The target was a bacterial RelE family toxin, from a type II toxin-antitoxin system.

Target sequence: MCLREARLISAWIRKNLEGCTDLRLHGKPLTGDRAEQWRYRVGNYRILAEISDEDERVTILVLKIGDRKDIYND

The site combined a helical stretch, including Ser10, Ile13 and Leu17, the loop after it, and a strand running from Arg57 to Ile65. The binder, a 73-residue minibinder, met it with its second and third helices.

Starting design: PSLEEEVARVREQVSEEMKANVKRKDEKAVRKAQRDAIKKVKEIIKEFGDSEESRRAYQRMQIEMLRDYVLLL

Structure prediction before any mutation:
């Protein structure tokens, strides 16, 4: 991933997730054995994340960022 | 020290830790660093008290940490 693409994704995160009360609203849950995993779409890139609700606070942990063709190959 | 100063210290620490572990391609260490930073911030908030200020500081810290991680990739 080049710096230009990293900056586009960083800007997307700031625009769409900063100050958001529901981080799940912008993503889509994964199915099957990937419980509590979510993905966000940013152009041709995907952000794979784990979202949990502990202590009434939403925690997001980014697991992987990559092109849509590659992100599901693990 | 203020709430914001304590949270900023944690974010600076995790940003450096993520940088080192991304360079080594140690993804498990990166995730652990992120989890540990979140725990530290939750502890700081318990000390300072639950408020709208603390909730915003928690959310902002998480988002800034994710943006820092993206820029390291």
């Amino acid at each position: 991933m080049c710096l230009r693409e990293a900056r586009l994704i960083s800007a997307w995160i700031r625009k769409n997730l900063e100050g958001c009360t529901d981080l799940r609203l912008h993503g889509k849950p994964l199915t099957g054995d990937r419980a509590e995993q979510w993905r966000y779409r940013v152009g041709n890139y995907r952000i794979l994340a784990e979202i949990s609700d502990e202590d009434e606070r939403v925690t997001i942990l980014v697991l992987k960022i990559g092109d849509r063709k590659d992100i599901y190959n693990d | 020290p203020s709430l914001e100063e304590e949270v900023a210290r944690v974010r600076e620490q995790v940003s450096e830790e993520m940088k080192a572990n991304v360079k080594r391609k140690d993804e498990k260490a990166v995730r652990k660093a992120q989890r540990d930073a979140i725990k530290k911030v939750k502890e700081i908030i318990k000390e300072f008290g639950d408020s709208e200020e603390s909730r915003r500081a928690y959310q902002r810290m998480q988002i800034e940490m994710l943006r820092d991680y993206v820029l390291l990739l």

Nothing was measured in a lab; every structure and outcome was computed. Each round made one binder swap in the parent sequence, the best design up to that point, and a swap was carried forward only where noted.

## Round 1: L73Q

Leu73, the binder's last residue, packed on target Met1 and Ile65. For L73Q, predicted binding was steady. Gln73 kept only Met1, but binder Tyr69 picked up Ile65, which may have made up the difference.

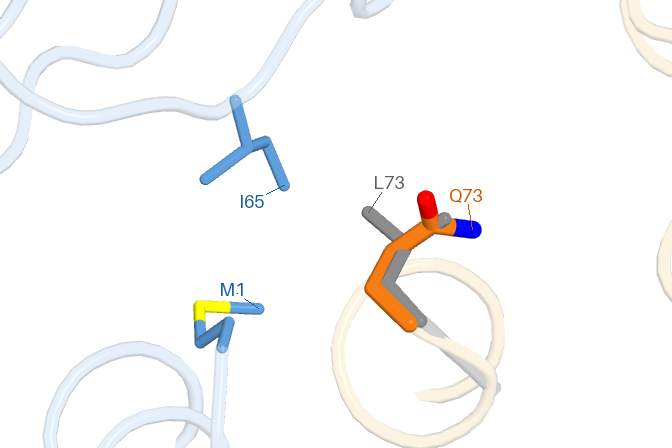
L73Q near target Met1 and Ile65, with the old side chain in gray, the new one in orange and target residues in blue. Each close-up shows one of several predicted models, with close polar atoms joined by dashes; the discussion ignores those that don't recur across predictions.

## Round 2: E52K

Binder Glu52, in the third helix, had no lasting contact with the target. With E52K, modelled binding stayed put. Lys52 made none either, so the reversed charge probably lay too far from the interface to matter.

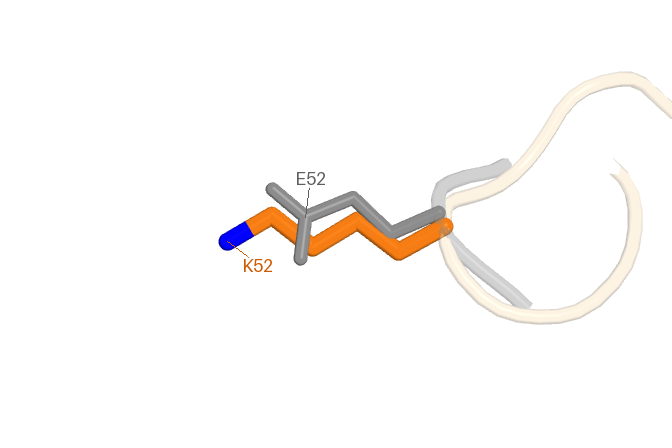
E52K, with no target residue close enough to be drawn.

## Round 3: Y58F

Binder Tyr58, in the third helix, lay against target Arg57 and hydrogen-bonded to Thr59. With Y58F included, the binder was predicted to outbind the parent sequence, and the swap was kept. Phe58 packed on both residues, suggesting that this spot suited a plain ring better than a hydroxyl. Elsewhere, binder Gln34 gained contacts with target Val62, and binder Leu66 traded target Ile60 for Ile13.

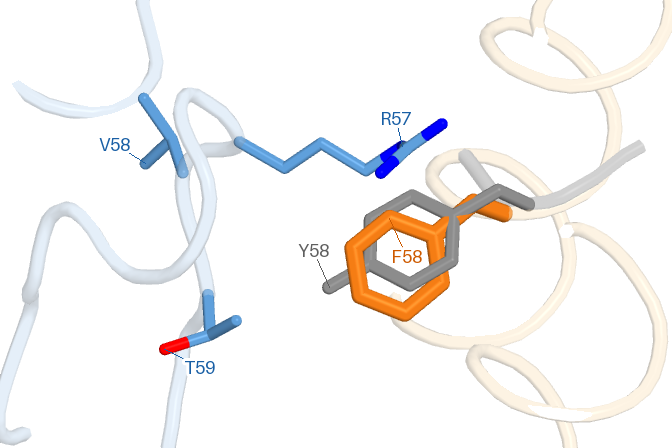
Y58F beside target Arg57, Val58 and Thr59.

## Round 4: L66K

Binder Leu66 packed on target Ile13 and Val62, between the target's helix and strand. In the model, L66K seemed strongly unfavorable to binding. The binder could no longer be placed with confidence, probably because burying a charge among hydrophobic side chains is costly.

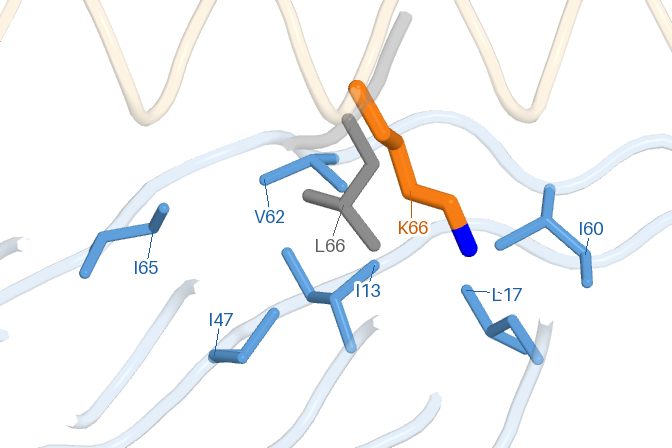
L66K among target Ile13, Leu17, Ile60 and Val62.

## Round 5: E64R

Binder Glu64, near target Glu18 in the starting design, had no stable contact in the parent sequence. By prediction, E64R appeared neutral, and it was not kept. Arg64 and binder Arg67 both formed salt bridges with Glu18, and binder Gln59 and Ile63 reached target Leu23. Why these additions brought no gain was unclear.

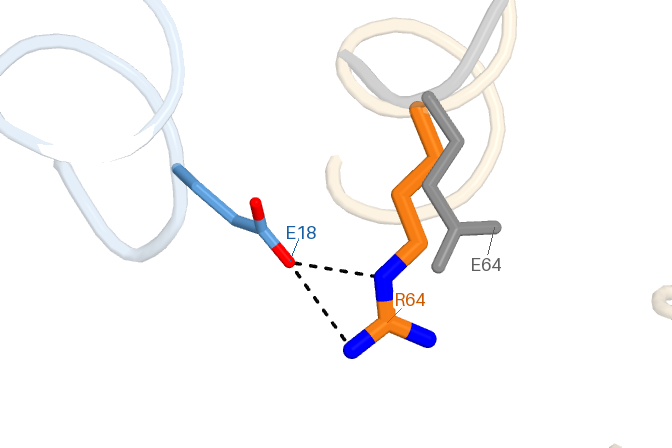
E64R next to target Glu18.

## Round 6: I38V

Binder Ile38, in the second helix, grazed target Thr59 and Ile60. For I38V, computed binding was lower. Val38 brushed Thr59 and Leu61, while binder Arg31 and Gln34 lost their hydrogen bonds to the target strand's backbone. The extra carbon of isoleucine may have helped seat this helix.

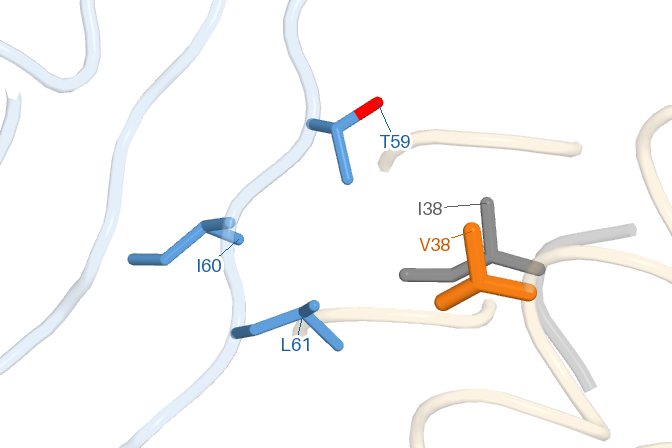
I38V facing target Thr59, Ile60 and Leu61.

## Round 7: F58E

Binder Phe58 rested on target Arg57 and Thr59. With F58E, predicted binding went down. Glu58 formed a salt bridge with Arg57 but left Thr59, and binder Lys42 lost its salt bridge with target Glu54. As in round 3, nonpolar cover for the strand seemed worth more here than a polar bond.

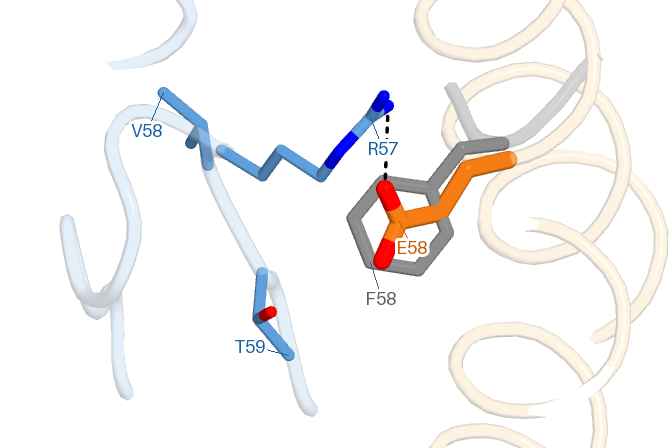
F58E beside target Arg57, Val58 and Thr59.

## Round 8: Q59T

Binder Gln59 hydrogen-bonded to the backbone of Cys20 in the target's loop. Carrying Q59T, the binder was expected to underperform the parent sequence. Thr59 held no consistent contact with the target. It was probably too short to reach the loop, and its branched side chain also suits helices poorly.

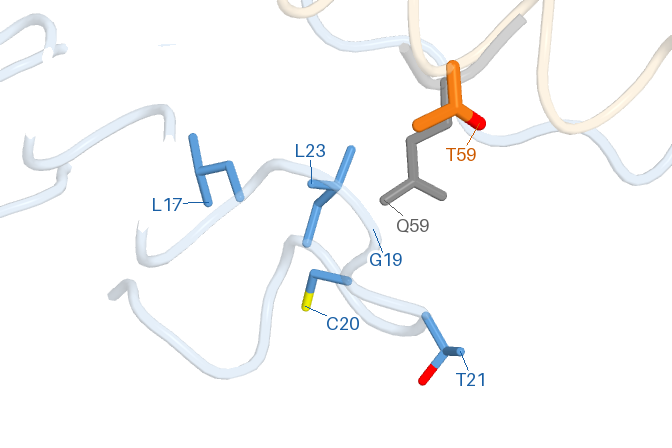
Q59T near target Gly19, Cys20, Thr21 and Leu23.

## Round 9: L73Y

Binder Leu73 sat against target Met1 and Ile65. L73Y seemed unfavorable to modelled binding. Tyr73 only skimmed Met1, and binder Arg67 lost its hydrogen bond to the backbone of target Ser10. Since glutamine had also given up Ile65 without penalty, the ring's bulk was the likelier cause.

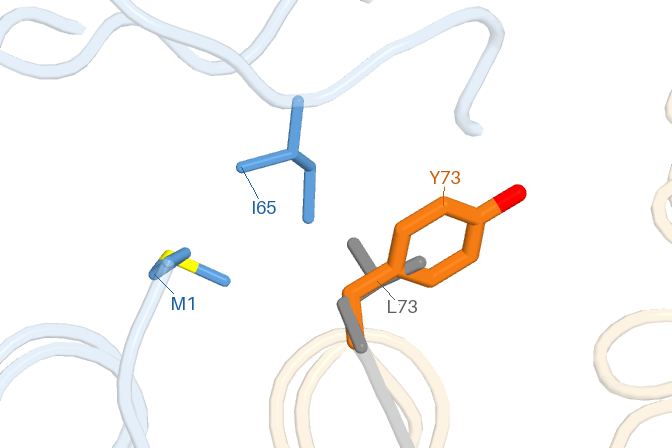
L73Y near target Met1 and Ile65.

## Round 10: Q34R

Binder Gln34, in the second helix, touched target Leu61 and Val62 and hydrogen-bonded to the Val62 backbone. Q34R appeared neutral in the prediction. Arg34 retained both the bond and the packing at Val62, so another long hydrogen-bond donor could apparently stand in.

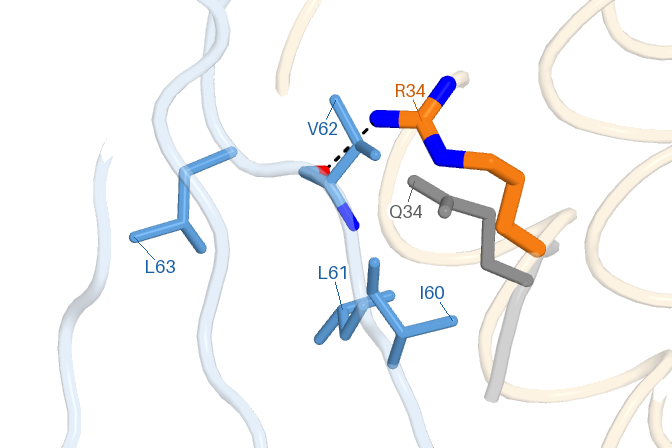
Q34R along target Ile60, Leu61, Val62 and Leu63.

## Round 11: I45R

Binder Ile45, in the second helix, made only glancing contact with target Arg57. For I45R, predicted binding was lower. Arg45 pressed against Arg57, bringing two positive charges together, and their repulsion was the likely cost. Binder Arg31 and Gln34 also lost contacts farther along the strand.

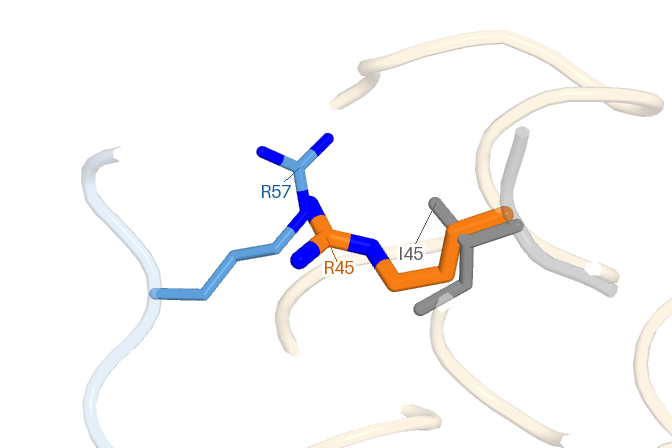
I45R next to target Arg57.

## Round 12: Q62R

Binder Gln62, in the third helix, hydrogen-bonded to the backbones of target Val58 and Ile60 and packed on Ile60. With Q62R, computed binding fell sharply. The model found no reliable arrangement for the complex. A glutamine amide can both donate and accept hydrogen bonds along a strand edge, whereas the larger arginine only donates and probably could not fit.

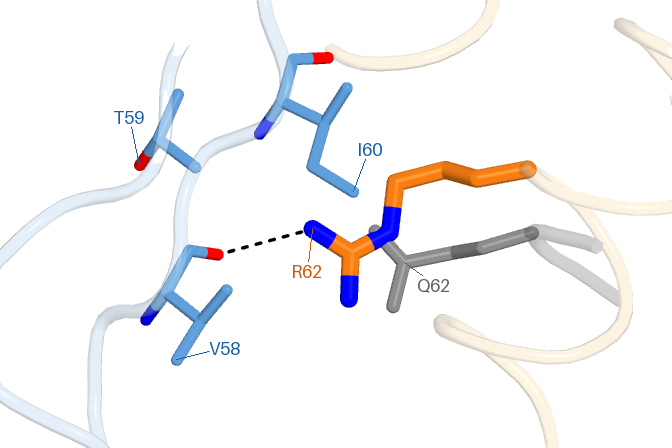
Q62R against target Val58, Thr59 and Ile60.

## Round 13: R35F

Binder Arg35, in the second helix, lay on target Leu61. With R35F in place, the binder was predicted to fall behind the parent sequence. Phe35 found no lasting contact, and binder Phe58 slipped off target Thr59. Though hydrophobic, the rigid ring perhaps could not follow the path of arginine's flexible chain.

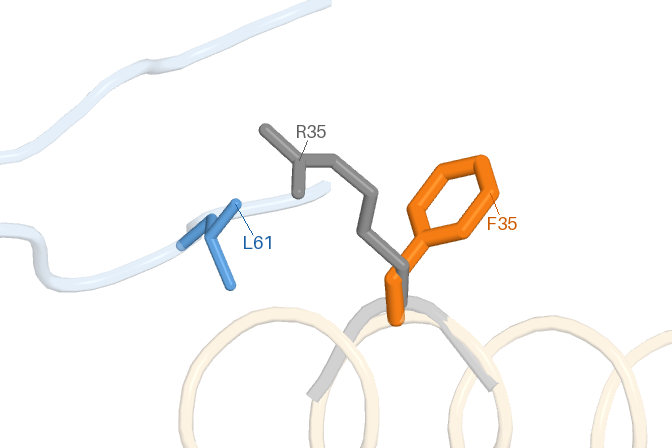
R35F near target Leu61.

## Round 14: I45V

Binder Ile45 just reached target Arg57. I45V seemed inconsequential for predicted binding. Val45 grazed Arg57 in the same way. Taken with round 11, this suggested that charge mattered more here than a small loss of size.

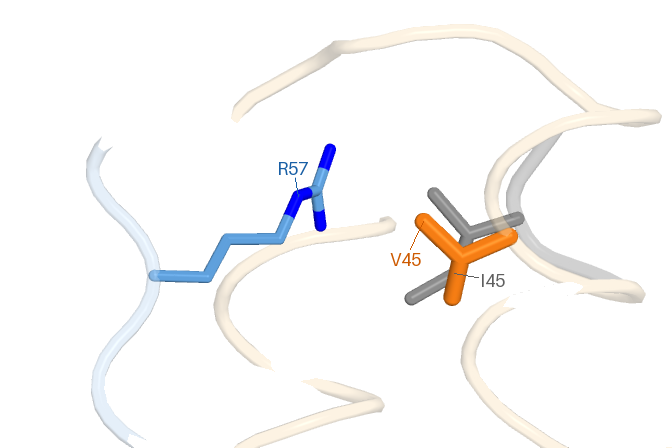
I45V next to target Arg57.

## Round 15: Q34A

Binder Gln34 packed on target Leu61 and Val62, with a hydrogen bond to the latter's backbone. In the model, Q34A appeared to leave binding unchanged. Ala34 kept only a light touch on Leu61. The Val62 contacts therefore looked dispensable, and their loss in rounds 6, 7, 8, 11 and 13 probably did not explain those drops.

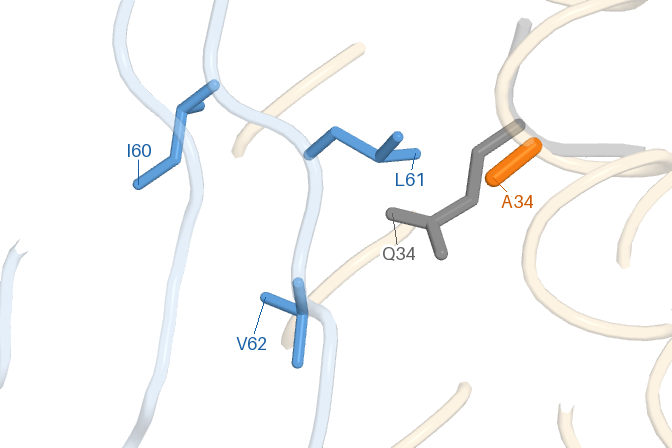
Q34A along target Ile60, Leu61 and Val62.

## Round 16: R67Y

Binder Arg67 hydrogen-bonded to the side chain and backbone of target Ser10 and packed on Ile13 and Arg14, despite sharing the latter's charge. For R67Y, modelled binding was lower. Tyr67 touched Ser10 and hydrogen-bonded to Arg14, but the Ser10 bonds were gone, and binder Leu71 lost target Ala6, Arg7 and Ser10. Losing this hold on the helix apparently outweighed any relief from repulsion.

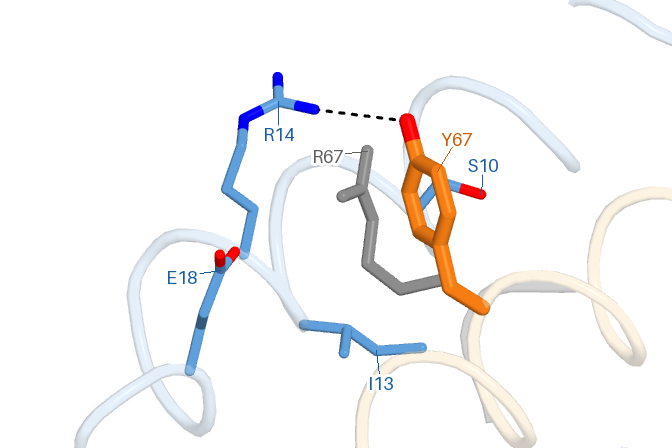
R67Y among target Ser10, Ile13, Arg14 and Glu18.

## Round 17: L66M

Binder Leu66 contacted target Ile13 and Val62. With L66M, predicted binding rose by a large margin, and the swap entered the parent sequence. Met66 kept both contacts and added target Leu17 and Ile60. Long and flexible like lysine but uncharged, methionine probably filled this hydrophobic pocket more fully than branched leucine.

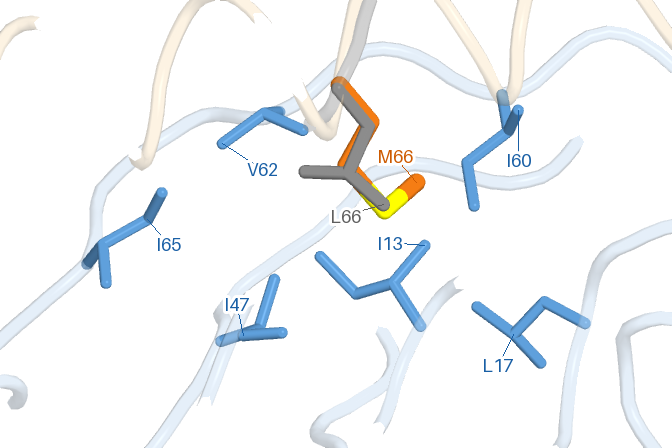
L66M among target Ile13, Leu17, Ile60 and Val62.

## Round 18: E64R

Binder Glu64 still had no regular partner on the target, and the parent sequence now carried Met66. With E64R included, the binder was predicted to outbind that parent, and the swap was kept. Arg64 formed a salt bridge with target Glu18, and binder Ile63 reached target Leu23. Both contacts had also appeared in round 5, so they did not explain the different outcome; Met66 may have seated the helix well enough for them to count.

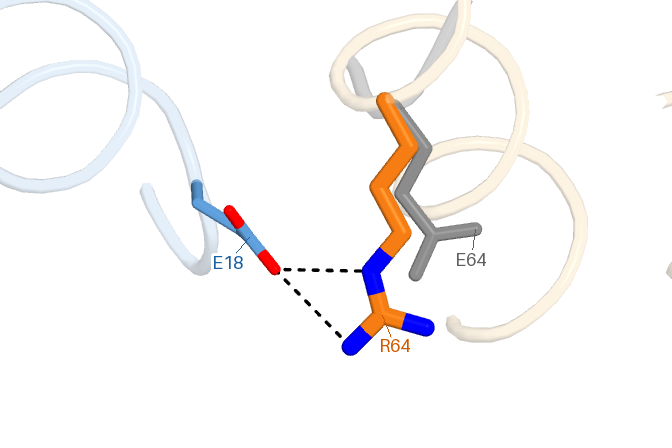
E64R next to target Glu18.

## Round 19: Q59M

Binder Gln59 hydrogen-bonded to the target Cys20 backbone and now also packed on Leu23. Q59M seemed inconsequential for computed binding and was not kept. Met59 gave up the bond but packed on target Leu23 and Val58, while binder Ile63 lost Leu23. Alongside the threonine result, this suggested that reach mattered more than polarity.

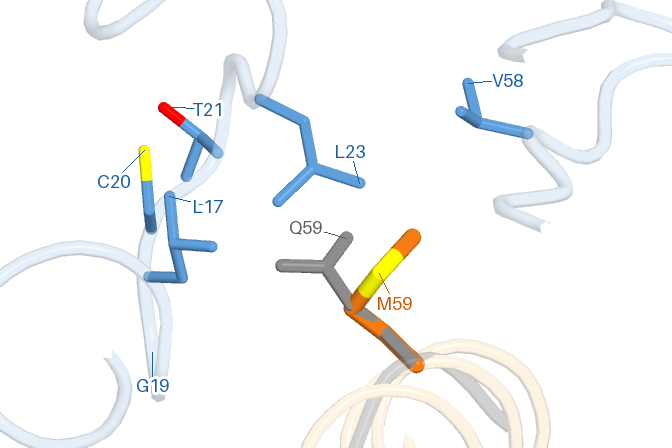
Q59M near target Cys20, Leu23 and Val58.

## What the target favored

The best design carried Y58F, L66M and E64R. It had a confidently modelled interface and was predicted to bind far better than the starting design.

Final design: PSLEEEVARVREQVSEEMKANVKRKDEKAVRKAQRDAIKKVKEIIKEFGDSEESRRAFQRMQIRMMRDYVLLL

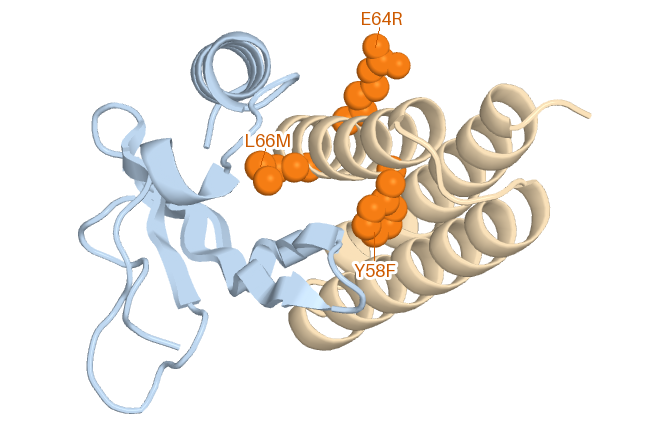
The final complex, with the target in pale blue, the binder in pale orange and the changed side chains as orange spheres.

The predictions favored an interface built on the binder's third helix. Position 66 called for a flexible hydrophobic side chain, best methionine, among target Ile13, Leu17, Ile60 and Val62. Position 62 called for glutamine against the strand backbone, and 58 for a nonpolar ring over target Arg57 and Thr59. Arginine was favored at 67, bonding to target Ser10, and, with Met66 present, at 64, opposite target Glu18. Position 59 preferred a long side chain, polar or not. Binder Ile63, Tyr69, Val70 and Leu71 added packing but were never varied.

In the binder's second helix, the predictions favored keeping Arg35 and Ile38, while 34 tolerated both long and short side chains. They weighed most heavily against lysine at 66 and arginine at 62. They also disfavored positive charge at 45, glutamate at 58, threonine at 59, valine at 38, and the aromatic rings tried at 35, 67 and 73.